# A nanobody against a polyhydroxyalkanoic acid system protein

Our target is a polyhydroxyalkanoic acid system protein from the bacterial class Planctomycetia. The site we are looking at is made of several strands and the loops beside them, including a stretch near the N-terminus.

Here is the target: MKEKPLNPLEVRLPHNLGVDGAHQKIDAAITRARAQYEPQVGPIHANWDTEDQLSVQFSAMGMQFKSAVEVLPTELVIQIELPAMASMFAGKIREGIEQQVGALIKA

And here is the starting nanobody: QVQLQESGGGLVQAGGSLRLSCATSTHLSSIGAVAWFRQAPGKEREFVAVLAIVLNLADYANSVKNRFTISRDNAKNTVYLQMNSLKPEDTAVYYCAAASGLKILRSPESYDNWGQGTQVTVSS

The two are predicted to dock like this:
């Protein structure tokens, strides 16, 4: 009954790329992330559900990570469902996203 | 501030169905989560369901699991609660609520904007 409480982390990152520009940058980043990390974490499942909505899922250390990105004209909204054991690292995960994704979307 | 308006309440017989709507004044993607709570006379407001909007991932109170479904329509800026197999104990005023922060989503204190409520009455 409490085995899967919803406990998402949200990060909002401003950008000035427009939806199409941000989409292109994110696609390139996914390609790089697969090449760099899939040997360590296994398959990274990334799918654009619409032009503006990306789903990303992967498993690491026996934990499933589910995330989504909404591309808005001037910001990205990223939500991540953290497994219970990963919630103690939420601050580090937020910082990593802000640093890596923030750098990616700067014009 | 996001404004929320519920609709779709009414009188229905036990075993019946209703769909509640929660129309928002902003794009849903600007809202972290939207939840439904309900309050029966003489009782505290209780959690029913929540949707983390961008994730499109739901959580439900045990009492409504497998009977109620929360969903969204981004084009209409609307969140829905489909209520099936209704029971007299589901009778309550139903409120939608929006949270910008995503902490403790089953708690009403996590929600900073609330609708006015819509009455659902389930007769036996």
């Amino acid at each position: 009954m409490k085995e899967k409480p919803l406990n998402p982390l949200e990060v909002r990152l401003p950008h000035n790329l427009g939806v199409d520009g941000a989409h292109q940058k994110i696609d390139a980043a996914i390609t790089r992330a697969r090449a760099q990390y899939e040997p360590q974490v296994g398959p990274i499942h990334a799918n654009w559900d619409t032009e503006d909505q990306l789903s990303v899922q992967f498993s690491a250390m026996g934990m499933q990570f589910k995330s989504a990105v909404e591309v808005l004209p001037t910001e990205l909204v990223i939500q991540i469902e953290l497994p219970a054991m990963a919630s103690m690292f939420a601050g580090k995960i937020r910082e990593g996203i802000e640093q890596q994704v923030g750098a990616l979307i700067k014009a | 501030q996001v404004q929320l308006q519920e609709s779709g309440g009414g009188l229905v017989q036990a075993g019946g169905s209703l769909r509640l709507s929660c129309a928002t004044s902003t794009h849903l993607s600007s809202i972290g989560a939207v939840a439904w709570f309900r309050q029966a006379p003489g009782k505290e407001r209780e959690f029913v369901a929540v949707l983390a909007i961008v994730l499109n991932l739901a959580d439900y109170a045990n009492s409504v699991k497998n009977r109620f479904t929360i969903s969204r329509d981004n084009a209409k800026n609307t969140v829905y609660l489909q209520m099936n197999s209704l029971k007299p104990e589901d009778t309550a005023v139903y409120y939608c609520a929006a949270a910008s922060g995503l902490k403790i989503l089953r708690s009403p204190e996590s929600y900073d904007n609330w609708g006015q409520g819509t009455q659902v009455t389930v007769s036996s």

Every structure and outcome you will meet is a computed prediction, with nothing measured at the bench. Residues are numbered sequentially along each chain, without an antibody numbering scheme.

On the target's strands, nonpolar residues such as A68, L72 and V77 mix with polar ones such as E10, R12, E70 and Q79. The nanobody reaches them with its three binding loops. CDR1 meets the target's R12, E70 and Q79. CDR2 lays the binder's V54 and L55 across the strands, and CDR3 brings the binder's L102 and L105 to the area around the target's L6 and P8.

A script picks the substitutions. Each mutant is built on the best design so far, which I call the reference, and is compared with it.

## CDR2 and CDR3 near the target's N-terminus

We begin with two substitutions in CDR2, I53->Q and L57->Y. This mutant comes out far behind in the prediction. In the reference, the binder's I53 only grazes the target's Q79, while L57 rests against the target's L6 and E81. The mutant cannot be placed reliably, so we have no new contacts to inspect. Tyrosine may be too large for the space, or glutamine may unsettle the loop, but we cannot separate the two.

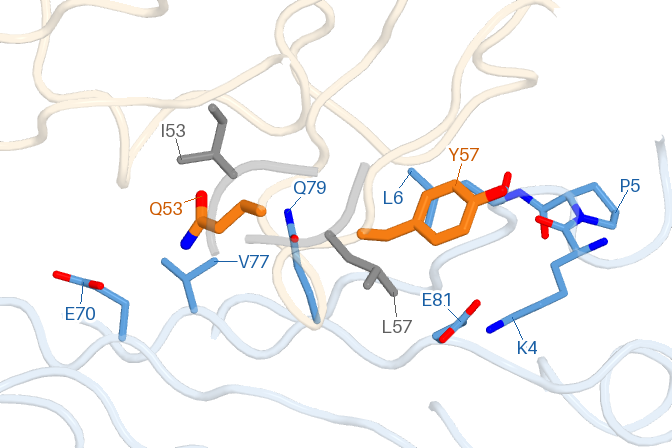
I53->Q and L57->Y overlaid on the reference pose, with old side chains gray, new ones orange, and target residues including L6, Q79 and E81 blue. The close-ups each come from a single predicted structure, whose polar contacts are dashed; the text follows the consensus of the predictions, so the two can differ.

Now take L102->V in CDR3. Computed binding goes down sharply. The leucine lies against the target's P8, E10 and Q79, and with valine there is no dependable bound arrangement. Both side chains are hydrophobic, but valine is a carbon shorter and branches right beside the backbone. I read this as a position where reach and shape probably matter.

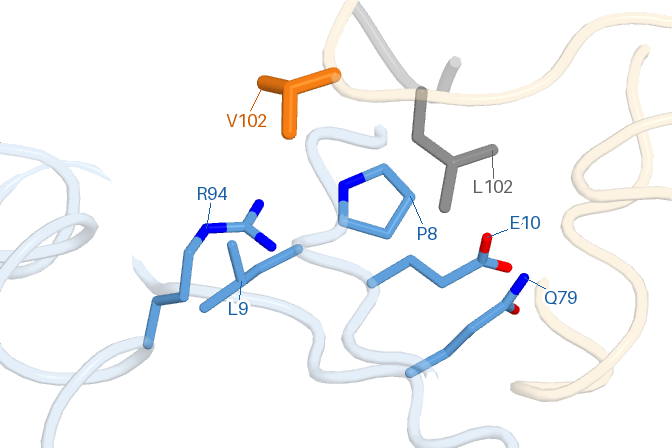
L102->V on the reference pose, near the target's P8, E10 and Q79.

## CDR1 beside the target's E70

The next mutant carries S29->A in CDR1, and it is superior by the score. Serine touches the target's E70 and forms a hydrogen bond with it. Alanine gives up that bond but stays against E70, adds contact with the target's L72, and makes a backbone hydrogen bond to the target's R12. The binder's H27 also settles against L72.

Why might losing a hydrogen bond help? An exposed hydroxyl bonds to water quite well, so it often gains little from an interface, whereas a methyl group suits a neighbouring leucine. A29 is carried forward into the new reference.

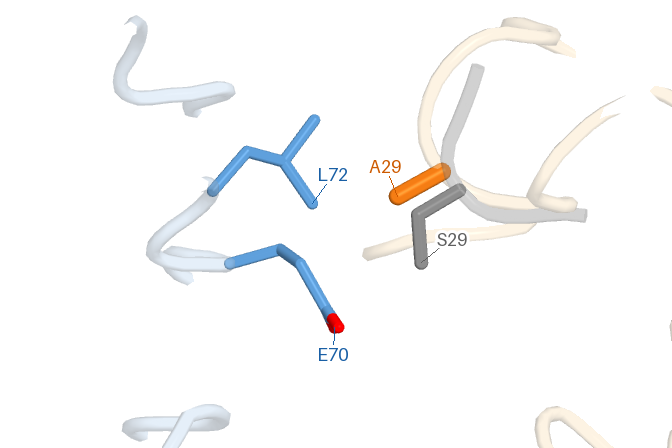
S29->A beside the target's E70 and L72.

## The fringes of CDR3 and CDR2

With I104->G in CDR3, the design falls far behind in the prediction. The isoleucine has no steady contact with the target, yet the mutant has no trustworthy pose, so the contacts do not explain this result. One possibility is that glycine, which gives the backbone much more freedom, loosens the loop that presents the binder's L102 and L105.

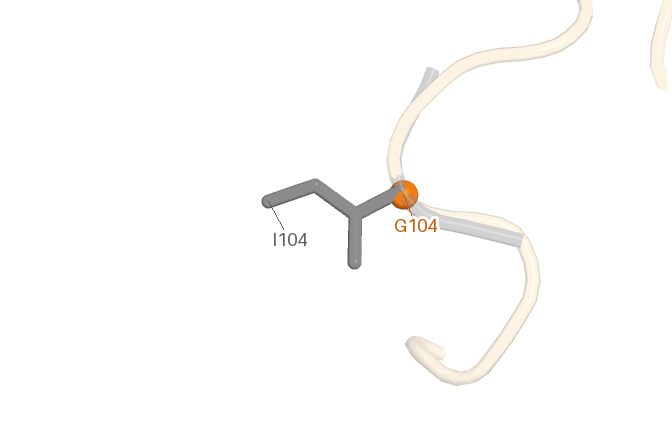
I104->G on the reference pose, with no target residue near enough to draw.

Over in CDR2, I53->F is inferior by the score. Isoleucine brushes the target's Q79, and phenylalanine brushes both that residue and the target's Q53. The binder's V54 even gains a backbone hydrogen bond to that same Q53. Nothing here accounts for the decline, although the ring might strain the loop. Notice that an added contact does not guarantee a better design.

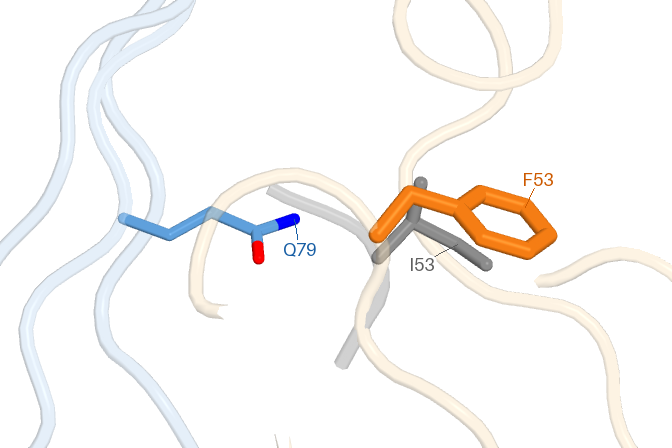
I53->F next to the target's Q79.

## The strands around the target's Q79

Consider V54->Y, also in CDR2. Computed binding drops a long way. Valine nestles among the target's A68, V69, E70, V77 and Q79, and it makes a backbone hydrogen bond to Q79. With tyrosine, no convincing complex emerges. A backbone bond requires the chains to lie close together, and a large aromatic ring probably pushes them apart.

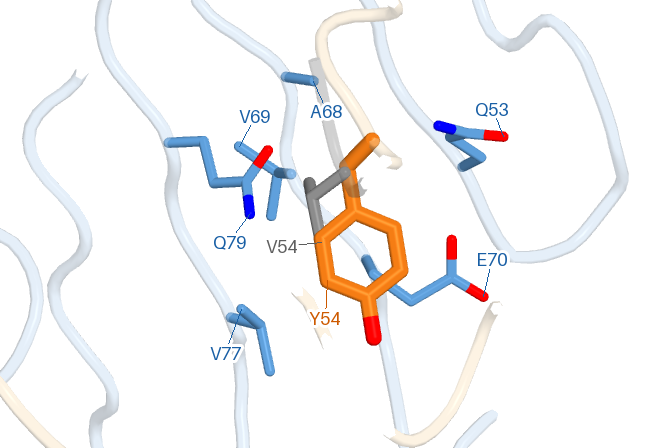
V54->Y among the target's A68, V69, E70, V77 and Q79.

One residue along we have L55->F, which is far inferior by the score. Leucine fits against the target's S67, Q79, I80 and E81, again with a backbone hydrogen bond to Q79. The phenylalanine mutant finds no secure placement. Since the position is still hydrophobic, the likely trouble is shape: a broad, rigid ring may not fit where a branched chain does.

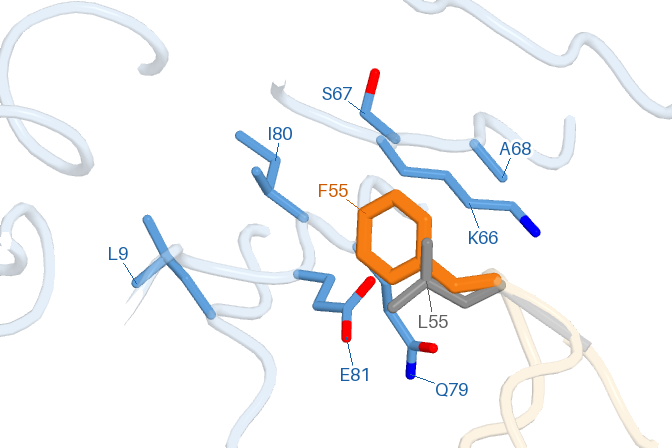
L55->F on the reference pose, with the target's S67, Q79, I80 and E81.

Back in CDR1, G32->N comes out well behind in the prediction, by a large margin. Glycine makes its own backbone hydrogen bond to the target's Q79, and with asparagine the whole pose becomes uncertain. Having no side chain, glycine allows a close approach and unusual backbone angles. Asparagine plausibly takes up more room than this spot offers.

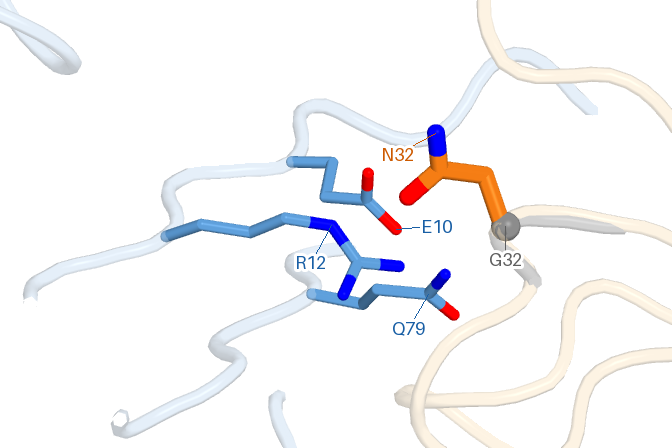
G32->N on the reference pose, near the target's E10, R12 and Q79.

## From the strands to the neighbouring loops

This mutant pairs L55->Y in CDR2 with L102->S in CDR3, and computed binding goes down steeply. In the current reference, L55 lies against the target's S67 and Q79 through E81, while L102 contacts the target's P8. We get no reliable view of either replacement. One adds a ring, and the other trades hydrophobic surface for a small polar group. Both positions have already proved sensitive alone, so either substitution could be responsible.

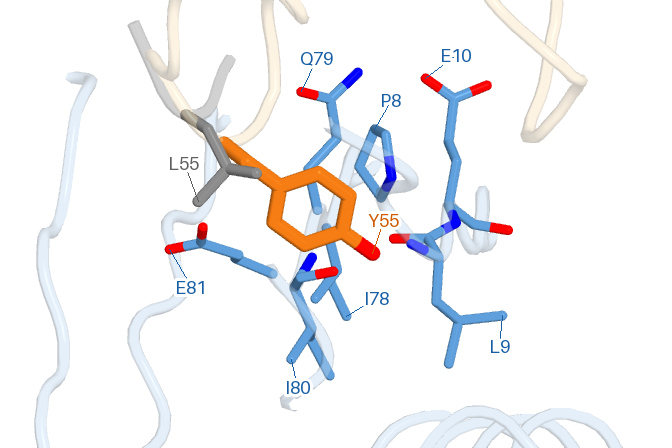
L55->Y on the reference pose, with target residues including Q79, I80 and E81.

Next come G32->A in CDR1 and L57->F in CDR2. The pair is greatly inferior by the score. The reference has glycine's backbone bond to the target's Q79 and leucine's contacts with the target's L6 and E81, but the mutant's placement is too doubtful to read. Both substitutions add bulk, so crowding is a reasonable guess, though we cannot say at which position.

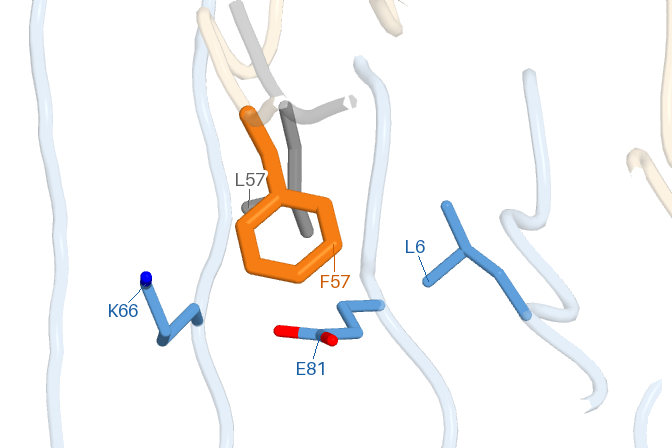
L57->F beside the target's L6, K66 and E81.

## The CDR1 edge and the CDR3 surface

We return to CDR1 for A29->F, which comes out behind in the prediction. Phenylalanine keeps the backbone hydrogen bond to the target's R12 and the contact with its E70. However, it loses the target's L72, and so does the binder's H27. Taken with serine, this suggests that the corner closes best around a side chain that is both small and nonpolar.

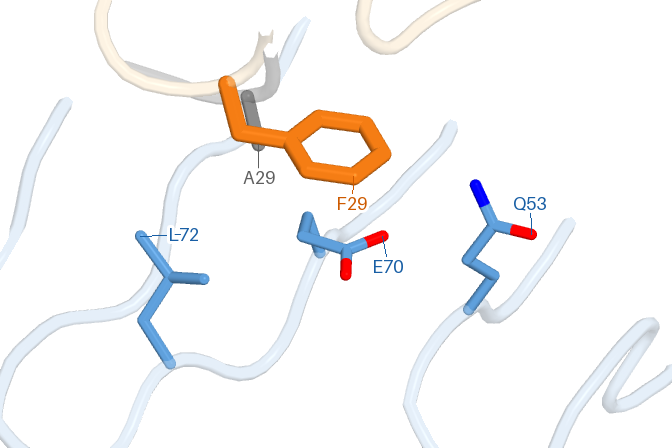
A29->F with the target's Q53, E70 and L72.

In CDR3, S100->K and K103->D arrive together, and computed binding goes up. Position 100 has no steady target contact before or after. The binder's K103 just grazes the target's N7, and aspartate holds no lasting contact there. Direct contacts therefore leave the gain unexplained. The pair moves a positive charge and adds a negative one, which might alter the loop's shape or its longer-range electrostatics. Both substitutions join A29 in the reference.

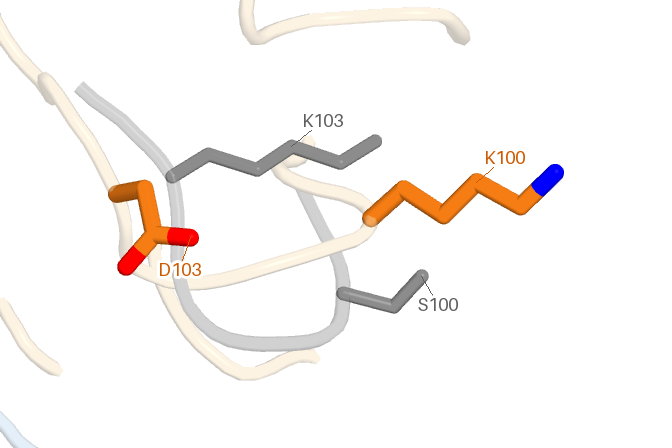
S100->K and K103->D, with no target residue close enough to draw.

## The central contacts and their surroundings

Here are three substitutions in CDR2: V54->I, L57->F and D59->S. The mutant is far inferior by the score. In the reference, V54 sits on the strands around the target's V77 and Q79, L57 touches the target's L6 and E81, and D59 also leans on L6. Afterwards, no pose is credible. Even isoleucine's one extra carbon may crowd position 54, but this mutant also puts a ring at 57 and shortens 59, so the cause stays open.

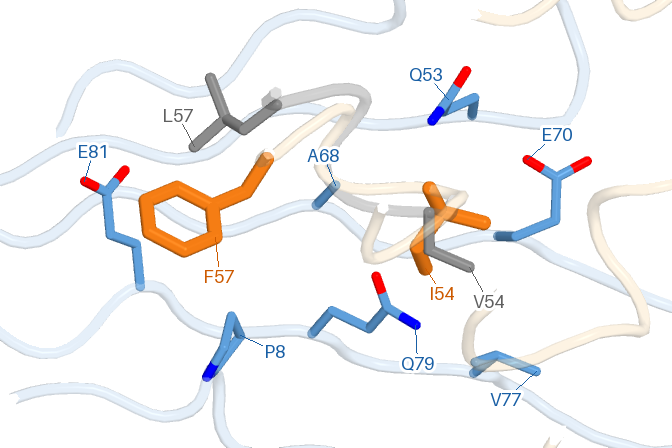
V54->I and L57->F, with target residues including A68, V77, Q79 and E81.

Now combine G32->A in CDR1 with I104->G in CDR3. This mutant lands behind the reference in the prediction. Alanine preserves the backbone hydrogen bond to the target's Q79, position 104 remains without a steady contact, and the binder's L102 gains contact with the target's L9. Those contacts offer no clear reason for the loss.

It is, though, a milder loss than I104->G caused alone, and the pose survives. The reference now contains K100 and D103, which may make the loop more forgiving, although A32 is another difference between the two mutants.

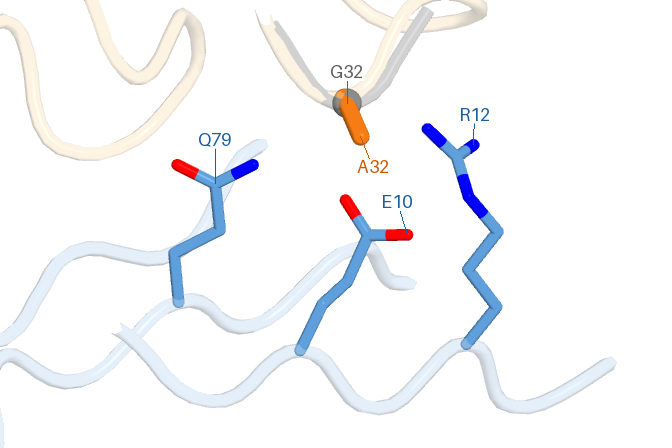
G32->A near the target's E10, R12 and Q79.

## CDR2 beside the target's L6

With I53->N and L57->V, both in CDR2, the design is about level in the prediction. Asparagine skims the target's Q79 much as isoleucine does. The shorter valine only brushes the target's L6 and E81, where leucine makes fuller contact. Both positions seem to tolerate a smaller residue, unless opposing effects cancel. The reference stays as it is.

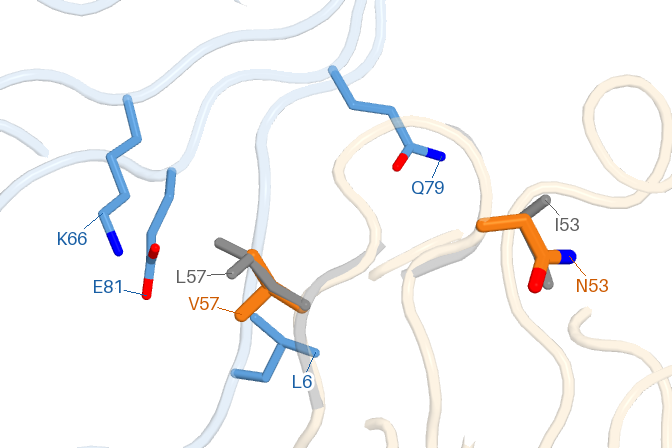
I53->N and L57->V with the target's L6, K66, Q79 and E81.

L57->V appears again, this time with G101->T and D112->A in CDR3, and the mutant comes out ahead in the prediction. Valine keeps the target's L6 and exchanges its E81 for K66, whose long carbon chain can suit a nonpolar neighbour. Neither CDR3 position has a steady target contact before or after, and the binder's L102 loses its contact with the target's Q79.

Threonine could stiffen the loop, and alanine removes a negative charge. Still, valine was also in a mutant that merely tied, and none of the three is tested alone, so no single one earns the credit. All three enter the reference.

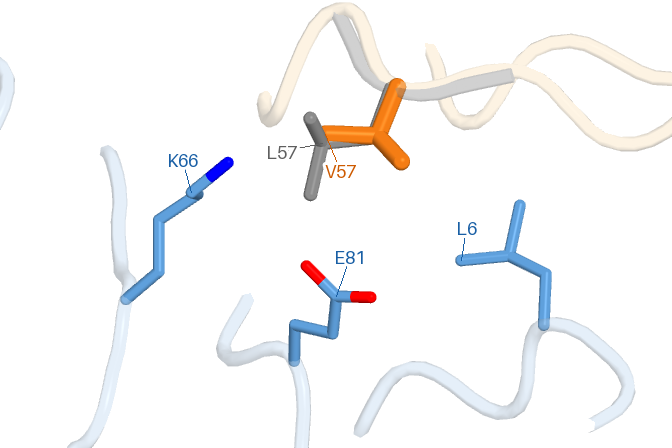
L57->V beside the target's L6, K66 and E81.

Next door in CDR2, A58->R sends computed binding down. Alanine lightly touches the target's L6, while arginine makes no steady contact at all. A long, charged side chain is probably a poor neighbour for that leucine, and it finds no partner on the target to compensate. We keep alanine.

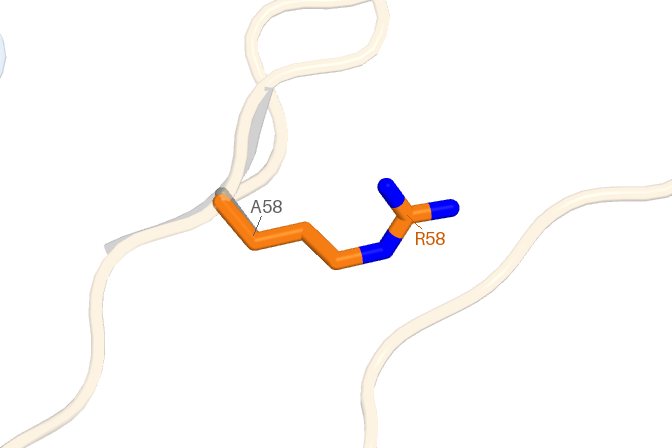
A58->R, with no target residue within drawing range.

## The interface as a whole

The best design carries S29->A, L57->V, S100->K, G101->T, K103->D and D112->A. It is far superior to the starting nanobody by the score, and its interface is predicted with confidence.

Here is its sequence: QVQLQESGGGLVQAGGSLRLSCATSTHLASIGAVAWFRQAPGKEREFVAVLAIVLNVADYANSVKNRFTISRDNAKNTVYLQMNSLKPEDTAVYYCAAAKTLDILRSPESYANWGQGTQVTVSS

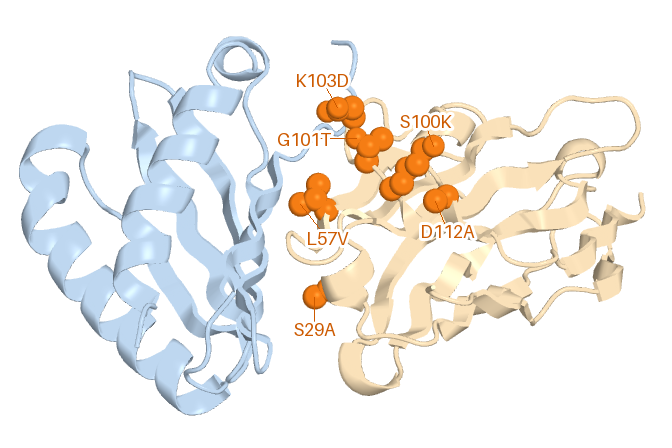
The whole final complex, with the target pale blue, the binder pale orange, and side chains that differ from the start as orange spheres.

So what does this target want? The predictions favor a close fit around its Q79, which takes backbone hydrogen bonds from the binder's G32, V54 and L55. That means glycine at 32 and branched aliphatic side chains at 54 and 55. At binder position 29 they favor alanine, which joins H27 against the target's L72, while A29 and S30 make backbone bonds to the target's R12.

The target's L6 and P8 are covered largely by the binder's aliphatic V57, L102 and L105, with leucine preferred over valine at 102. Nearby, the binder's framework K65 forms a salt bridge with the target's E3. The binder's D59 touches L6 but also sits close to the like charge of E3, a possible liability that no mutant isolates. Away from direct contact, the predictions favor keeping I104 in CDR3, along with K100 and D103 as a pair, and T101 and A112 in company with V57.

As for what to avoid in the binder, the predictions go against aromatic rings at 29, 53, 54 and 55, and probably at 57, where rings appear only alongside other substitutions. They also go against asparagine at 32, arginine at 58 and glycine at 104. Above all, they favor compact, mostly nonpolar side chains that let the nanobody's backbone lie close to the target's strands.